A surface rich in arginine, lysine and exposed backbone is awkward to bind: every polar group that a binder covers gives up water and needs a new partner, and there is little nonpolar area to pay for mismatches. That is the problem posed by this site on an AAA family ATPase from Actinomycetes, whose sequence here may be just one domain of the protein.

Target sequence: MTHRSQPTIRNIGRIALFGLPGSGKSTFSSLAKSWAAKNDATVHVITLAEPLYRAQAAVYESAGRPLHTAERRQDGALLNFLGSHMRKINPRVLEEHFLSETERIYSACEGSTRRHVVICSDARPADLSYLQRSGFHPVVITVDEDVARKRKEERGDLTLGDSRHSTESGLEQIHPSTRVDNSGTLEEFSTATTALLDSVAR

The starting design is a helical minibinder of 85 residues: SIMIELLEEHKEKIINEGYEDGLTEEDAEEIEKRLEEAIKIVKEENPDVEKVKKLKEESLKVIPDDELARGHIVIMDYVISELEK

All structures and outcomes here are computed, and none rests on a binding measurement. Each mutant is made from, and compared with, the best design so far, called the template. Substitutions are always in the binder.

At the start, the binder works mainly through helices 1 and 4. On helix 4, E67 reaches into the target's glycine-rich loop around G24, D66 pairs with target R151, and R70, I73 and V74 gather around target L186. Helix 1 runs from target A37 and K33, past target S26, to the target loop bearing R73 and Q74.

D65->L + Y78->W is expected to be a much weaker binder than the starting design. In the template, the loop residue D65 only grazes target R155, while Y78 on helix 4 lies against target A37 and K38. The mutant cannot be placed reliably on the target, so its new contacts are unknown. The larger indole may not fit, or the loop may need its aspartate.

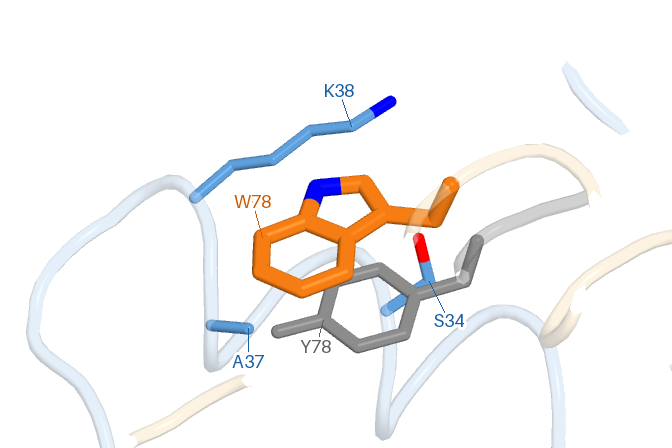
Binder Y78->W beside target S34, A37 and K38, with the old side chain in gray, the new one in orange and target residues in blue. These views use one predicted model apiece and draw its polar contacts as dashes; a bond that most other predictions lack is treated as absent in the text.

With P64->F + Y78->M, predicted affinity is far lower. Binder P64 sits in the loop before helix 4 and has no lasting contact with the target, and no dependable complex emerges for the mutant. Removing proline may loosen that loop, and a flexible methionine may cover target A37 and K38 less well than a ring does. Both mutants that replace Y78 carry a second substitution, so its importance is only suggested.

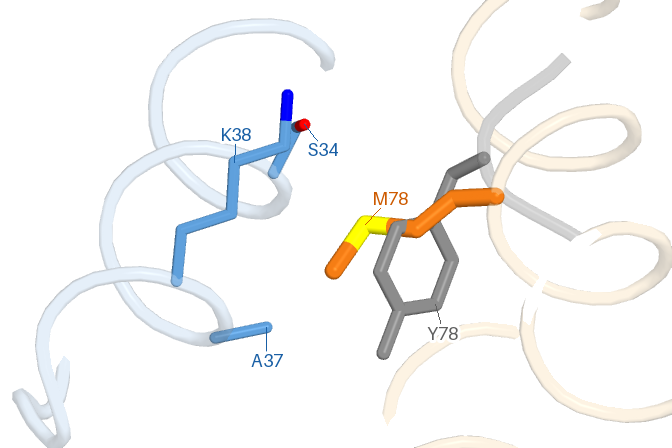
Binder Y78->M with target S34, A37 and K38.

The helix 1 pair K13->Y + E17->R is predicted to be tolerated, with no real gain, and the template stays. Binder K13 donates a hydrogen bond to target S26, whereas the tyrosine finds no steady partner. Binder position 17 goes from having no regular contact to brushing target T47 and Y53. The lysine's hydrogen bond thus seems dispensable, unless the arginine makes up for it.

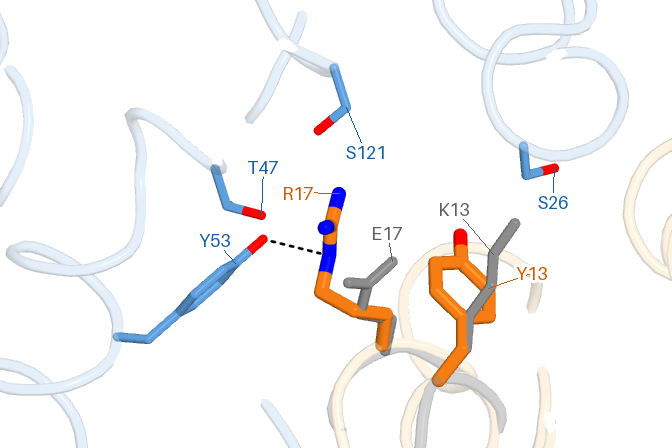
Binder K13->Y + E17->R near target S26, T47, Y53 and S121, with the old binder superimposed on the new pose.

For D21->H + E25->D, predicted binding is stronger. On helix 2, E25 sits near the like charge of target E71, while the shorter aspartate forms a salt bridge with target R73. On helix 1, position 21 trades a glancing contact with target D157 for one with target S26. Elsewhere, binder K13 and E67 gain hydrogen bonds to the target S26 backbone, K13 also bonds to target S30, and E67 loses a bond to target T27. Each substitution plausibly eases repulsion between acids, so neither can take sole credit. This mutant becomes the template.

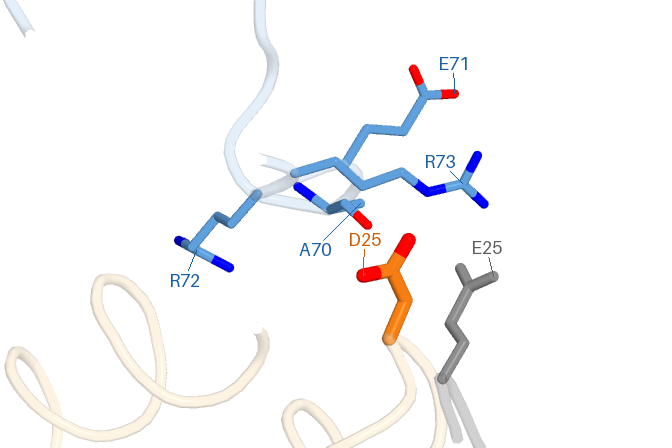
Binder E25->D alongside target A70, E71, R72 and R73.

I15->E + I73->F is predicted to be severely damaging. Binder I15, on helix 1, makes no persistent target contact, and I73 rests on target L186. The mutant has no trustworthy bound arrangement to inspect. A charge at position 15 could disturb the binder's own packing, or phenylalanine could be too bulky beside target L186.

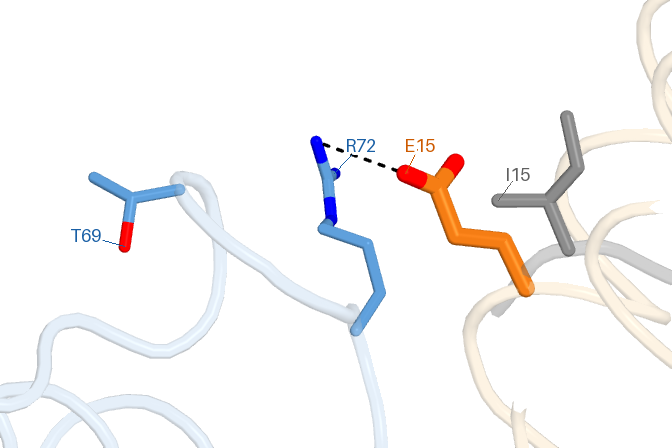
Binder I15->E with target T69 and R72.

Predicted affinity for E67->S + R70->H, both on helix 4, is much lower. In the template, E67 hydrogen-bonds to the backbone of target K25 and S26. Binder R70 lies on target L186 and bonds to target N182 and the G184 backbone, despite the nearby positive charge of target R151. The mutant's position on the target is uncertain. Both replacements are shorter and probably cannot reach the same partners, and serine also gives up the negative charge.

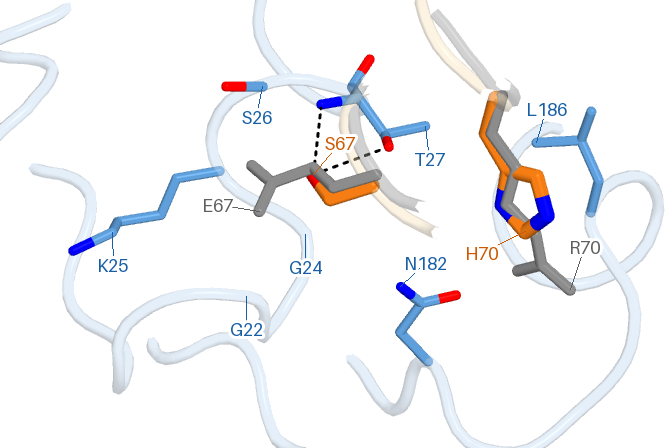
Binder E67->S + R70->H among target G22, G24, K25, S26, T27, N182 and L186.

I2->F + R70->A is expected to be a far weaker binder, and it yields no convincing complex. Binder I2, at the start of helix 1, touches target A37, where a ring may be hard to accommodate. Alanine at position 70 removes both the hydrogen-bonding group and the long stem that covers target L186. It should also relieve repulsion from target R151, but any such benefit fails to rescue the pair.

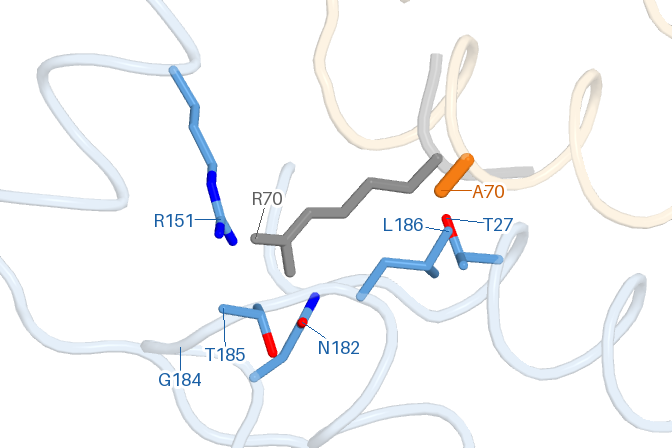
Binder R70->A with target T27, R151, N182, G184, T185 and L186.

With D25->E + L60->F, predicted binding is much stronger. Binder position 25 returns to glutamate and keeps the salt bridge with target R73. On helix 3, L60 meets target R155 only through a backbone hydrogen bond, whereas F60 retains that bond and also lies against the arginine. Binder E17 gains a hydrogen bond to target S26 and binder E20 meets target Y53, while D66 loses its salt bridge to target R151 and R70 its bond to target G184.

An aromatic ring is a good partner for arginine's flat, charged head and aliphatic stem. That makes F60 an attractive explanation, though it is not tested alone. Both substitutions pass into the template.

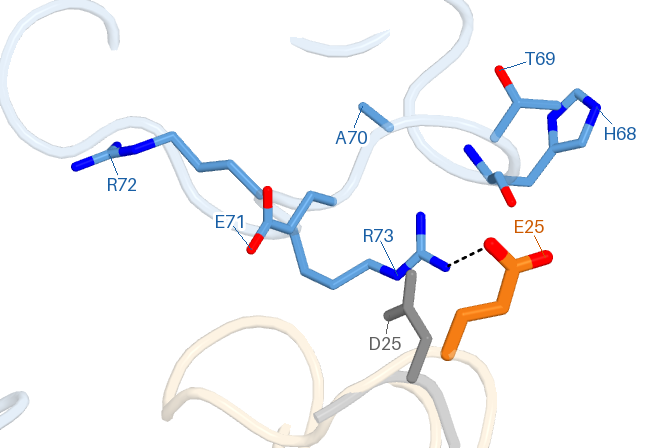
Binder D25->E beside the target stretch from H68 to R73.

Y19->Q, on helix 1, makes predicted affinity far lower. The tyrosine leans on target R73, and glutamine keeps that contact and even adds a hydrogen bond to it. However, the binder shifts. Helix 1 loses the bonds from K13 to the target S26 backbone and from E17 to S26, along with E20's contact with target Y53, while D66 and R70 recover their bonds to target R151 and G184. The ring may help hold helix 1 in place, a role that an extra hydrogen bond apparently cannot fill.

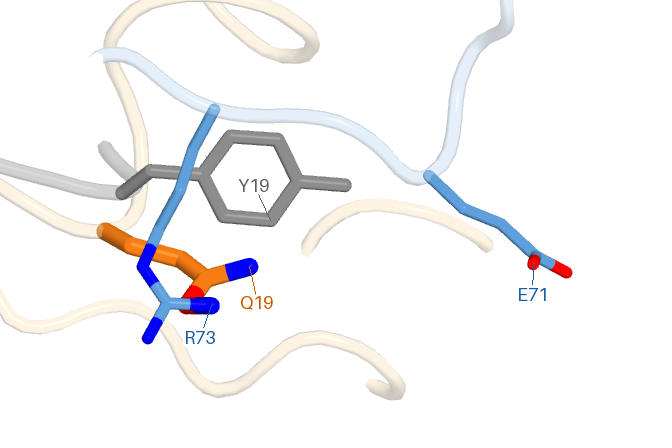
Binder Y19->Q near target E71 and R73, with the old binder overlaid on the new pose.

D66->N is predicted to be highly damaging. Binder D66 nestles against target R151 and R155, and with asparagine no reliable binding mode is found. The two side chains are nearly the same size, so the likely cause is the loss of negative charge beside the arginines. Such attraction can matter even when, as in this template, the geometry falls short of a salt bridge.

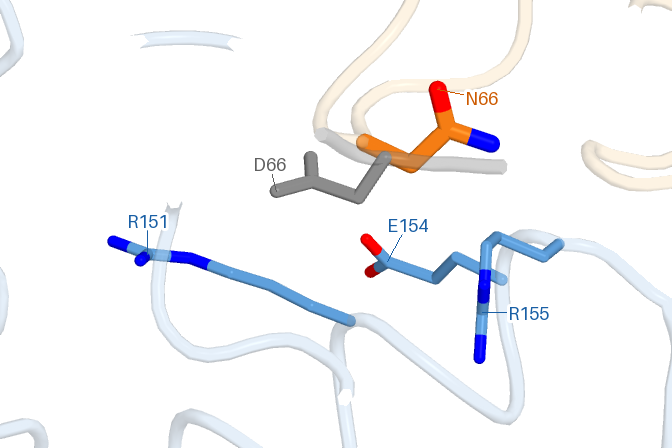
Binder D66->N with target R151, E154 and R155.

For R70->W, predicted binding is much weaker. In this template R70 still covers target L186 and sits close to target R151. Tryptophan removes the charge conflict and offers plenty of nonpolar surface, yet the mutant has no well-defined place on the target. This single substitution shows that the position matters in its own right, perhaps because a slender, flexible chain fits where a rigid indole cannot.

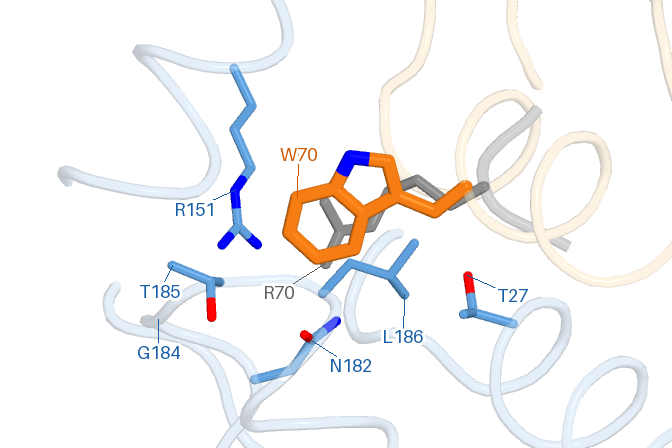
Binder R70->W amid target T27, R151, N182, G184, T185 and L186.

E67->D is predicted to be advantageous. The glutamate hydrogen-bonds along the target backbone from G22 to S26. Aspartate bonds instead to the backbone from K25 to T27 and to the side chain of target T27, while staying against target G24 and S26. Binder K13 loses its bond to the target S26 backbone.

In ATPases, this kind of glycine-rich loop normally cradles nucleotide phosphates with its backbone NH groups. Either carboxylate suits such a pocket, and the shorter one may sit there with less strain or less loss of flexibility. The template now carries D67.

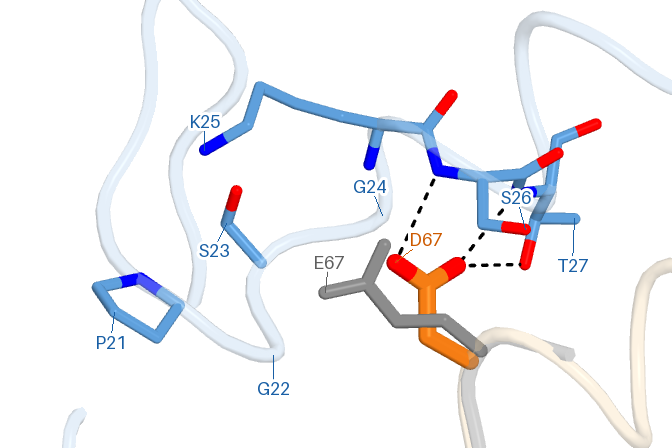
Binder E67->D at the target segment from P21 to T27.

E20->T leaves predicted affinity about the same and is not carried forward. At this helix 1 position, glutamate and threonine both rest against target Q74. The contact appears to need neither a negative charge nor a long side chain.

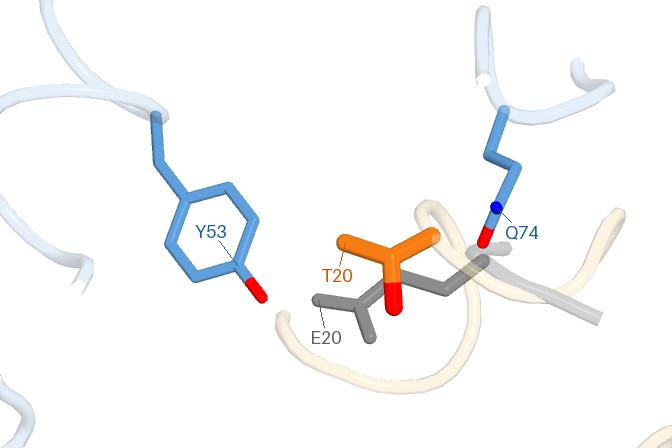
Binder E20->T with target Y53 and Q74.

L68->H, on helix 4, is predicted to be tolerated, without a clear benefit. Leucine scarcely reaches target S26, whereas histidine sits against it and forms a hydrogen bond. Binder K13 also settles against that serine, but binder E17 loses its bond to it. One polar partner seems simply to replace another, and the template keeps L68.

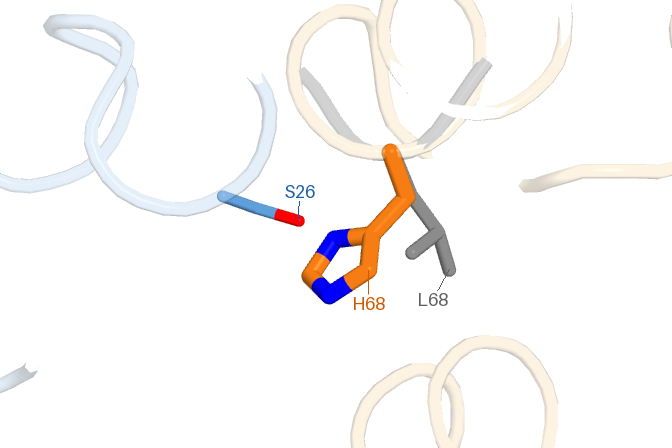
Binder L68->H next to target S26.

D65->W is expected to give a much weaker binder. In the template, D65 lies near the like charge of target D157. Tryptophan removes that repulsion and lies on target R155, but binder F60 loses both its packing and its backbone hydrogen bond with the same arginine. Binder E20 also leaves target Q74, and new hydrogen bonds from binder K13 to target S26 and S30, and from binder N16 to Q74, do not compensate. The indole probably competes with F60 for one partner and displaces a better arrangement.

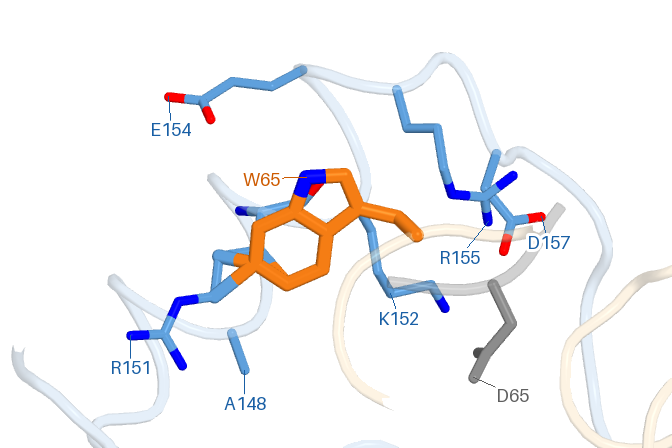
Binder D65->W with target A148, R151, K152, E154, R155 and D157.

The best design overall is the template produced by E67->D. It differs from the start by D21->H + L60->F + E67->D, position 25 having returned to glutamate. Its predicted binding is much stronger than that of the starting design, and its interface is modelled with confidence.

Final sequence: SIMIELLEEHKEKIINEGYEHGLTEEDAEEIEKRLEEAIKIVKEENPDVEKVKKLKEESFKVIPDDDLARGHIVIMDYVISELEK

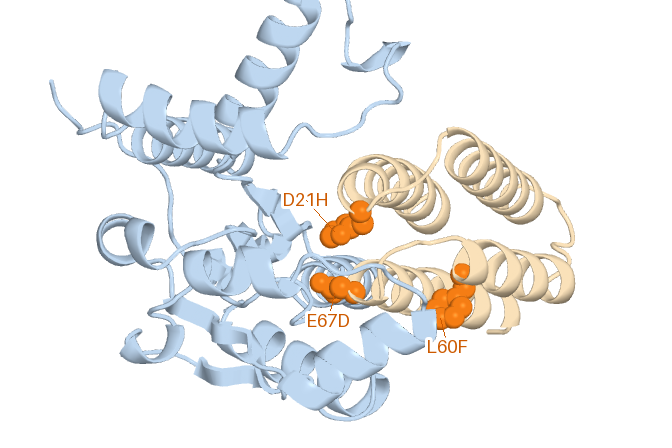
The whole final complex, with the target in pale blue, the binder in pale orange and the side chains that differ from the start as orange spheres.

The predictions favor a binder with an acidic pair near the start of helix 4. Position 67 places a carboxylate against the backbone of target K25 to T27, with aspartate preferred over glutamate, and position 66 keeps a negative charge beside target R151. Further along, binder R70, I73 and V74 cover target L186, I75 meets target S30, and Y78 lies on target A37 and K38. Of these, only R70 is tested alone, and arginine is strongly preferred there over tryptophan.

The predictions also favor aromatic rings against the target's arginines: binder Y19 on R73 and, on the evidence of a paired substitution, binder F60 on R155. There is more freedom at binder positions 20 and 68, and at 13 and 17 when they change together. What they argue against is neutralizing D66, exchanging the Y19 ring for an amide, shortening the side chains at 67 and 70 together, or placing a bulky group at 65 that competes with F60. On this polar surface, a new hydrogen bond or a relieved repulsion is not by itself expected to strengthen binding, and has to be weighed against the contacts it displaces.